# Designing a minibinder for a Nitrosomonas PAS domain

How can a small helical protein cover the nonpolar side chains of a beta sheet while accommodating the charged and polar groups around them? Burying nonpolar surface is generally favorable, but polar groups that lose their water need new partners. This is the problem posed by the target, a PAS domain-containing protein from Nitrosomonas.

Target sequence, possibly a single domain of the protein: MSITSKALLRNNFTAKAEINESEYVVLILSEDGIIRDCNKAGADLLGGWPKNLPKLHISRLLPKLAEIDLLKGEQANPYLRFLSRIGHHFEVVSMSGVHFAGKLFFSDMKDCGSHRMIIMIYPVYQEHTLH

Starting binder, 93 residues: SIDFLNIDVEKLSDKEKKKYLKIFHKVLKRFLKKKGLSKKEARRVLYGSVALFHNFLEDPDSPFSAEKVVRAARSFGVNVLTVEGVKKALQDN

This is the structural model for those sequences.
Amino acid sequence: MSITSKALLRNNFTAKAEINESEYVVLILSEDGIIRDCNKAGADLLGGWPKNLPKLHISRLLPKLAEIDLLKGEQANPYLRFLSRIGHHFEVVSMSGVHFAGKLFFSDMKDCGSHRMIIMIYPVYQEHTLH
Amino acid sequence: SIDFLNIDVEKLSDKEKKKYLKIFHKVLKRFLKKKGLSKKEARRVLYGSVALFHNFLEDPDSPFSAEKVVRAARSFGVNVLTVEGVKKALQDN
């Protein structure tokens, strides 16, 4: 095993205490916080693809976001980006009722005249068992 | 032309970061159109890749790479991208 491969294996054990890149969720929202699309991991969290589900507000999966506006003006809320930068652990709740901690990143993009919010969720499973 | 895979983020102003994000969006959108993806597939890959690049601009400790773009595409079920193709698109634009 090369030094690079061995380092990656060690980082994978440590990174499960921080972030697991292979399991990240991508959620794409309209400005009103409704989930419009997602990646495969997002569909697992939702119990299906958003096009096949009733419209669902992001706060169903991320309860903290019921209390905080997603946008301030034409950009992602700076408070949310601050929480992301300091590595705040958000509570994430799956549609099946499973709770876990996640680190979030917030981005936004204009697409075809529509403003989209993008949320990336990196699960932090191992940190709950270490407290 | 910008080499998106060799950016020294610490040398960029906030204005330059915003400019780079806009250019990244355009370059990647053009590349994805050439790959024969449906509009829906291209949009999904674009959202995931823009978010990854934006995260790198805000947190350089989470480095950006062509491999991350390919992995993001695969997470949306898009498997036609190669690391080499993405590298070419992001370094020679």

The structures here are predicted, and every change in binding is a computational model's judgment of them, not a measurement. Each trial edits the reference, meaning the best design so far. Edits are always to the binder, and target residues are identified as such.

Trial 1. What do R43Q and F76R do together? In the starting design, R43 in helix 2 rests against target D111, and F76 in helix 3 against target V26, I28, C38 and N39. Prediction: The variant is far less likely to bind, by the model, and the reference stays. The binder can no longer be placed on the target with confidence. Putting a charge against nonpolar V26 and I28 of the target is a plausible cause, although the edits are not tested separately.

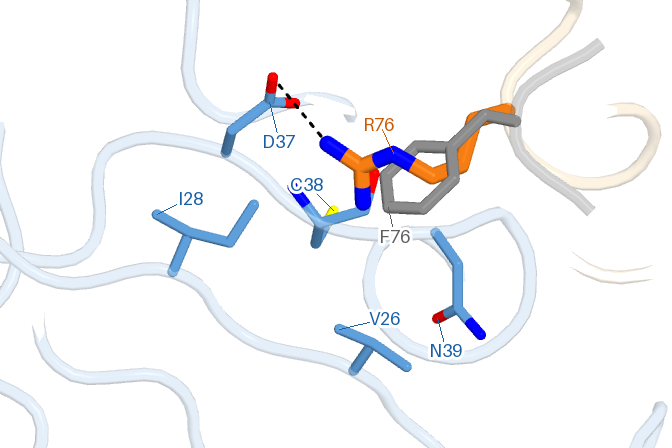
F76R beside target V26, I28, C38 and N39, with the old side chain gray, the new one orange and target residues blue. Only one of the repeated predictions is pictured each time, with dashes for its possible hydrogen bonds; the text counts only contacts that most of the models share.

Trial 2. What follows from S75N? S75 in helix 3 sits against target N39 and hydrogen-bonds to it, while its backbone bonds to that of target K40. Prediction: The edit is expected to impair binding and is dropped. N75 only grazes target S22, N39 and K40, and binder F76 loses target V26. The longer side chain probably does not fit the close approach those hydrogen bonds require.

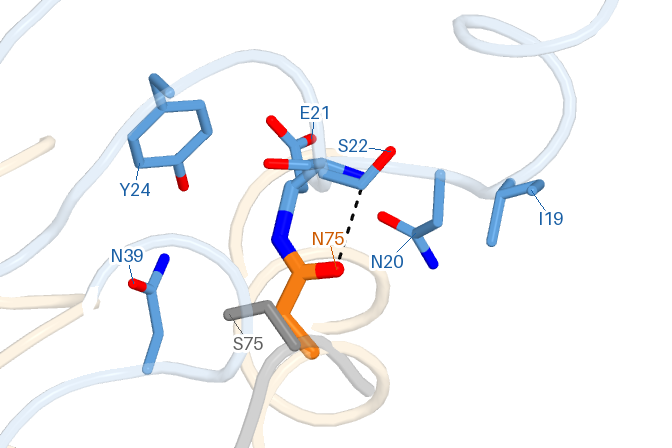
S75N with target S22, Y24 and N39.

Trial 3. How does G48A affect the design? G48 in helix 2 has no lasting contact with the target. Prediction: By the model, this design is more likely to bind, and G48A enters the reference. A48 lightly brushes target V26 and M120, while binder F76 loses target I28. The added methyl may fill a little space, and alanine may also steady the helix, since it favors that conformation more than glycine does.

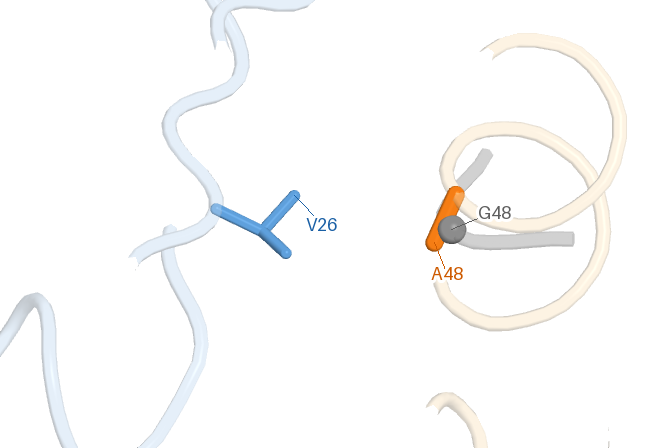
G48A with target V26.

Trial 4. What happens with K40A and R74A? Binder K40 in helix 2 lies near the like charge of target K51, and R74 in helix 3 skims target E21 and K40. Prediction: Modelled binding is about the same, so neither edit is kept. Neither alanine holds a target contact. Any repulsion relieved may be weak, as is common between charges exposed to water.

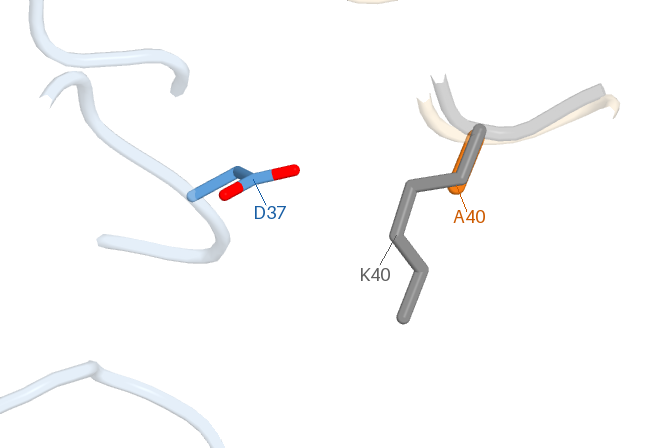
Binder K40A with target D37.

Trial 5. What comes of H54N and E58D in helix 2? H54 contacts and hydrogen-bonds to target R81 and S107, while E58, in this reference, only just reaches target R81 and R85. Prediction: The pair leaves computed binding essentially unchanged and is not adopted. N54 keeps only the bond to target S107, and D58 forms salt bridges with both arginines. The gains and losses may cancel.

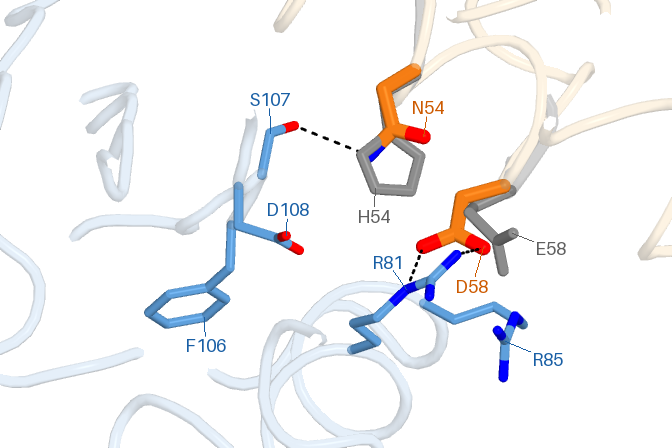
H54N and E58D with target R81, R85 and S107.

Trial 6. How does the design respond to L52K? L52 in helix 2 lies against target M120. Prediction: This edit is predicted to impair binding severely and is discarded. No reliable bound arrangement emerges. The likely reason is that lysine replaces a nonpolar contact with a charge that is costly to take out of water, though it might also disturb the binder's own fold.

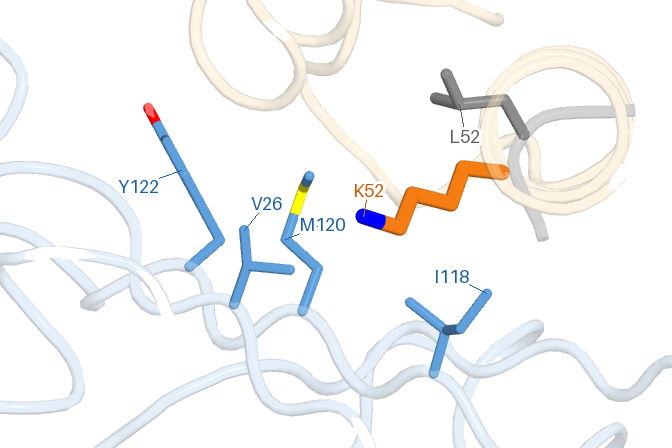
L52K with target V26, I118, M120 and Y122.

Trial 7. What is the effect of N55R with S62A? N55 in helix 2 touches target F105, while S62, in a loop, has no regular target partner. Prediction: The pair is predicted to improve binding, and both edits join G48A in the reference. R55 lies against target F105 and Y122, hydrogen-bonds to that tyrosine and forms a salt bridge with target E21. Binder R71 gains contact with target S22, and binder H54 loses its bond to target R81. Arginine's reach and charge seem suited to this aromatic and acidic patch. A62 still has no partner, but its contribution cannot be separated out.

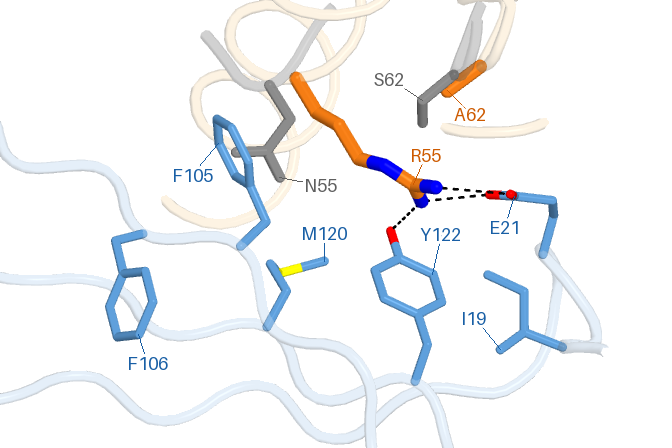
N55R and S62A with target E21, F105, M120 and Y122.

Trial 8. What do K68D and A72S do in helix 3? K68 has glancing contact with target E21 and Y24, and A72 with the same tyrosine. Prediction: The variant is about as likely to bind, by the model, and the reference stands. D68 holds no contact, and S72 still skims target Y24. Elsewhere, binder R44 gains a hydrogen bond to the backbone of target C38, while binder S75 loses its bond to target N39. Both edited positions appear peripheral.

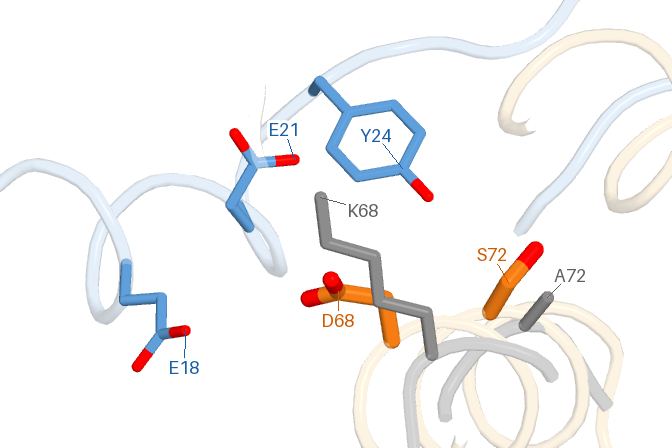
K68D and A72S with target E18, E21 and Y24.

Trial 9. What happens when E58W and S75Y add aromatic rings? E58 now pairs with target R81 and touches target F105, while S75 hydrogen-bonds to target N39 and the target K40 backbone. Prediction: Binding is much less likely, by the model, and both edits are dropped. W58 has no stable contact, Y75 merely brushes target S22, and binder R55 loses its salt bridge to target E21. Bulk at 75 may displace the binder, in line with S75N, but E58W could share the blame.

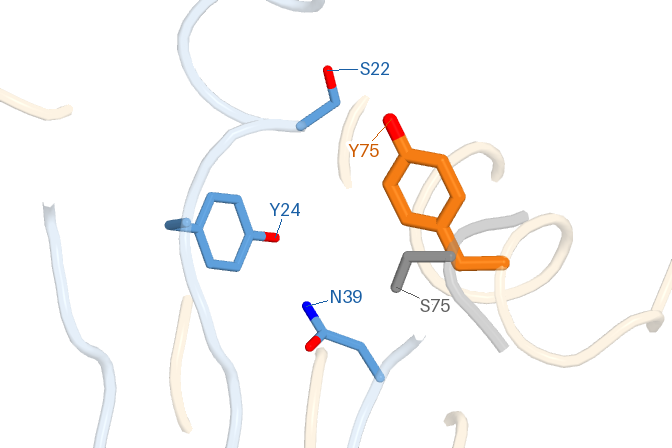
S75Y with target S22, Y24 and N39.

Trial 10. How do R43L and F56Y in helix 2 compare with the reference? R43 scarcely reaches target D111, and F56 has no consistent target contact. Prediction: Expected binding hardly moves, and neither edit is retained. L43 settles against target D111, while Y56 remains without a partner. Binder Y47 loses its contact and hydrogen bond with that aspartate, and binder L46 gains target M109, so the changes may offset one another.

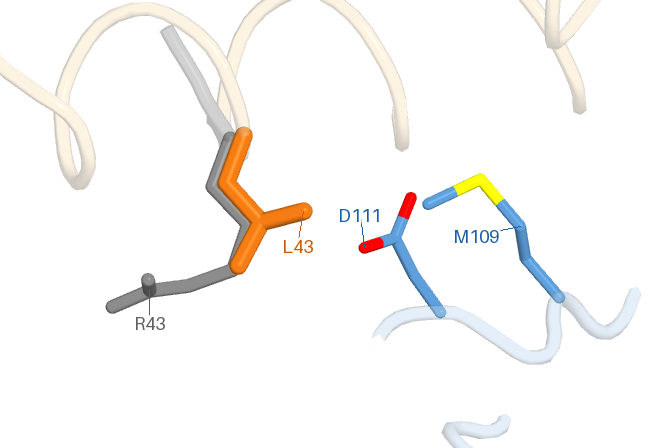
R43L with target M109 and D111.

Trial 11. What does Y47M change? Y47 in helix 2 spreads across target I28, M109, D111, R116 and I118, hydrogen-bonding to the aspartate. Prediction: The model finds binding about equally likely, so tyrosine stays. M47 keeps all those partners except target D111, and binder K68 gains a salt bridge with target E21. Nonpolar coverage seems to matter more here than the ring or its hydroxyl.

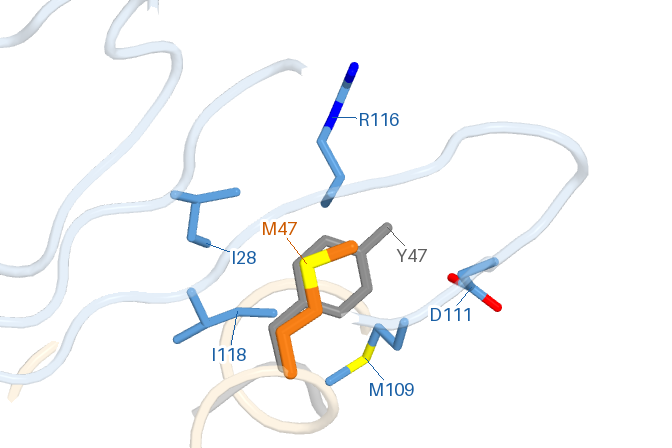
Y47M with target I28, M109, D111, R116 and I118.

Trial 12. What results from H54V with S75Y? H54 meets target F105 and S107, hydrogen-bonding to the serine, and S75 bonds to target N39 and the target K40 backbone. Prediction: The combination is predicted to impair binding greatly and is set aside. V54 touches only target S107, and Y75 leans on target S22 and K40, both without their former hydrogen bonds. Binder R55 again loses its salt bridge. S75Y is common to this loss and that of trial 9, making it the leading suspect, though it is not tested alone.

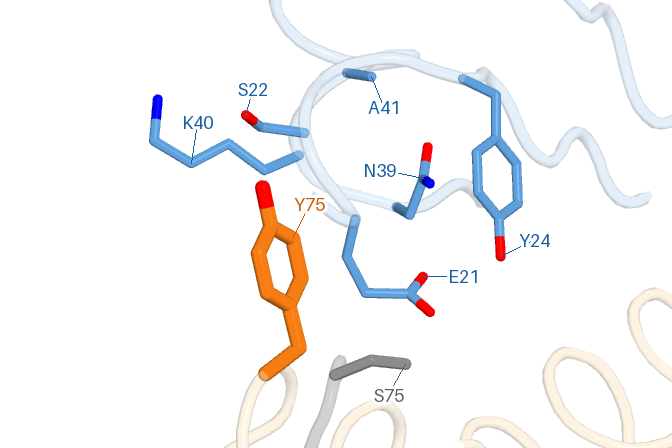
S75Y with target S22, Y24, N39 and K40.

Trial 13. How do R44S and A51L fare in helix 2? R44 forms a salt bridge with target D37, and A51 sits against target I118 and M120. Prediction: This design is less likely to bind, by the model, and the reference holds. S44 hydrogen-bonds to target D37, and L51 adds contacts with target F105, S107 and I119, but binder H25 loses target D111. Leucine may prop the helix away from the sheet despite touching more of it. The lost salt bridge could also contribute.

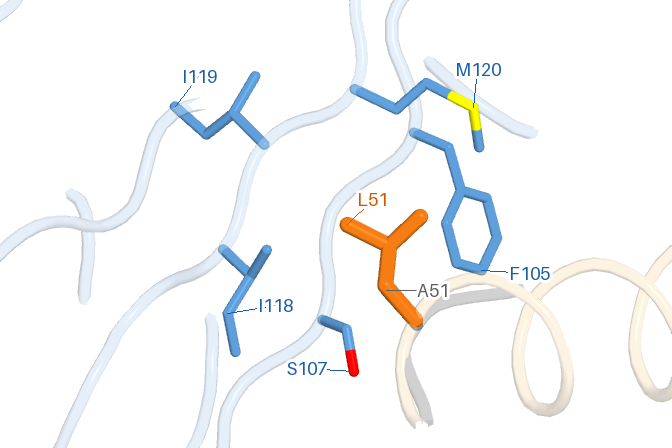
A51L with target F105, S107, I118, I119 and M120.

Trial 14. What does R44Q do alone? R44 both rests on target D37 and pairs with its charge. Prediction: Computed binding stays about level, and the edit is not kept. Q44 still lies against target D37 and hydrogen-bonds to it, suggesting that a neutral contact can stand in for the salt bridge.

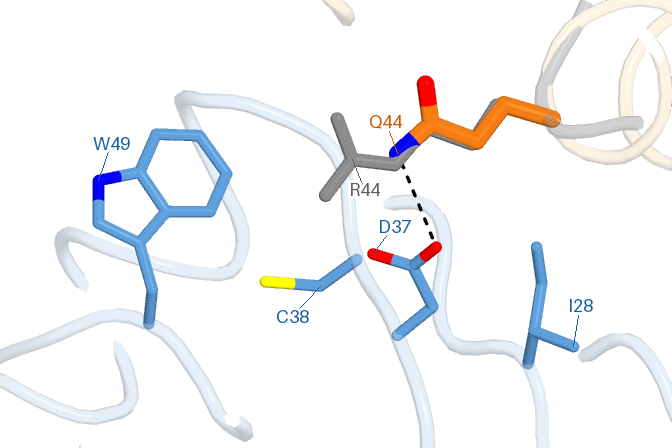
R44Q with target I28, D37, C38 and W49.

Trial 15. What about R44H, which puts a ring in place of the arginine paired with target D37? Prediction: No clear change in binding is predicted, and arginine remains. Like glutamine, H44 touches target D37 and hydrogen-bonds to it. The position apparently does not need arginine's length.

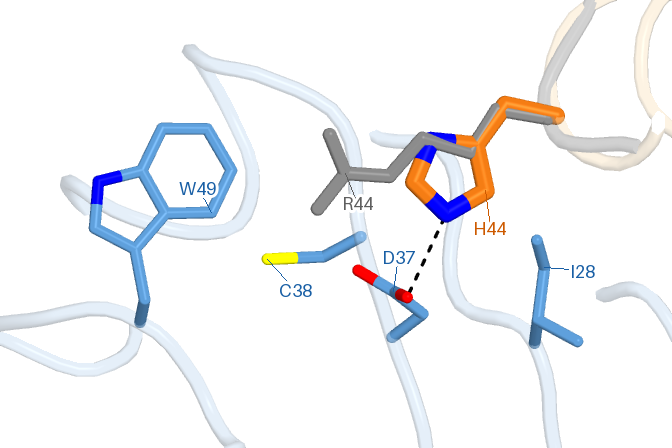
R44H with target I28, D37, C38 and W49.

Trial 16. What if R44L replaces that same partner of target D37 with a nonpolar side chain? Prediction: The modelled effect on binding is roughly neutral, leaving the reference unchanged. L44 touches target D37, binder K40 takes up a salt bridge with it, and binder H25 loses its hydrogen bond to target D111. The tolerance of position 44 points to A51L as the likelier cause in trial 13, although R44S alone is untested.

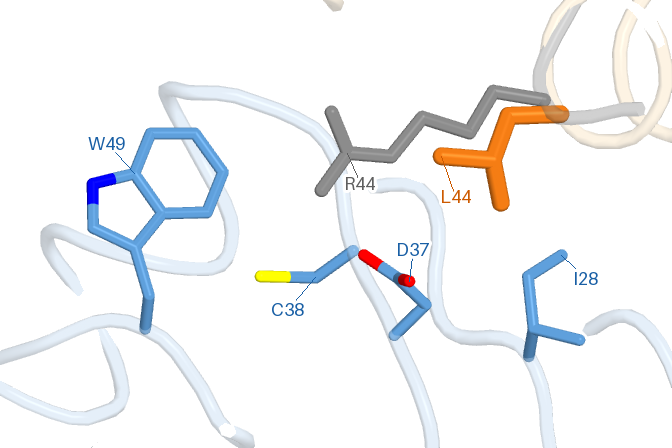
R44L with target I28, D37, C38 and W49.

Trial 17. What is the result of R71K? R71 in helix 3 lies against target S22 and hydrogen-bonds to it. Prediction: Binding is about as likely as before, by the model, and the edit is not carried forward. K71 keeps the hydrogen bond with less contact, and binder K68 gains a salt bridge with target E21. Either long, basic side chain seems able to serve this loop.

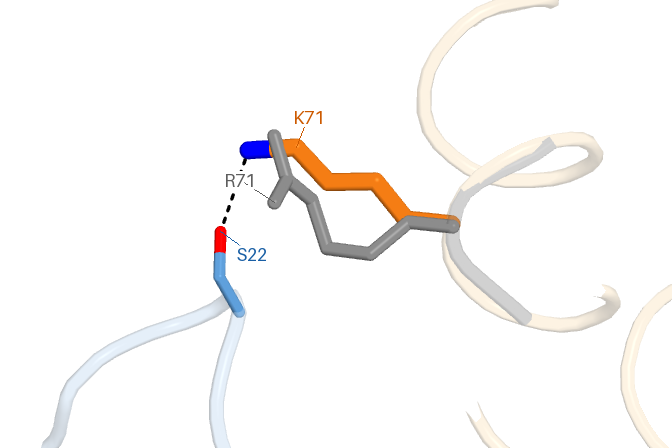
R71K with target S22.

The best design overall comes from trial 7. It carries G48A, N55R and S62A, has a confidently predicted interface, and is more likely to bind than the starting design, by the model.

Final sequence: SIDFLNIDVEKLSDKEKKKYLKIFHKVLKRFLKKKGLSKKEARRVLYASVALFHRFLEDPDAPFSAEKVVRAARSFGVNVLTVEGVKKALQDN

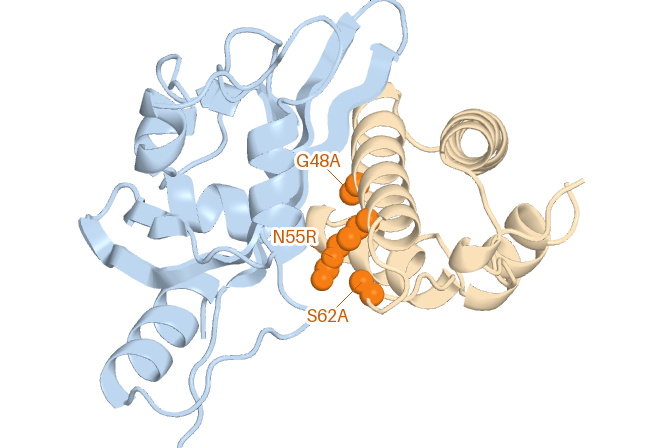
The final complex, with the target pale blue, the binder pale orange and the side chains that differ from the start as orange spheres.

What does this target want from a binder? The predictions favor a nonpolar face on helix 2, formed by positions 47, 48, 50, 51 and 52, laid over target V26, I28, M109, I118 and M120. Position 47 accepts tyrosine or methionine, 48 prefers alanine to glycine, 51 probably needs to stay small, and 52 strongly prefers leucine to lysine. On helix 3, they favor serine at 75, close enough to hydrogen-bond to target N39 and the target K40 backbone, with phenylalanine beside it at 76.

Around this center, the predictions favor arginine at 55 reaching target E21, F105 and Y122, with the caveat that it is tested only alongside S62A. Position 44 accepts varied chemistry, and the edits tried at binder positions 40, 68, 71, 72 and 74 make little difference. The changes to avoid are a charge at 52 and probably at 76, and added bulk at 75 and probably at 51.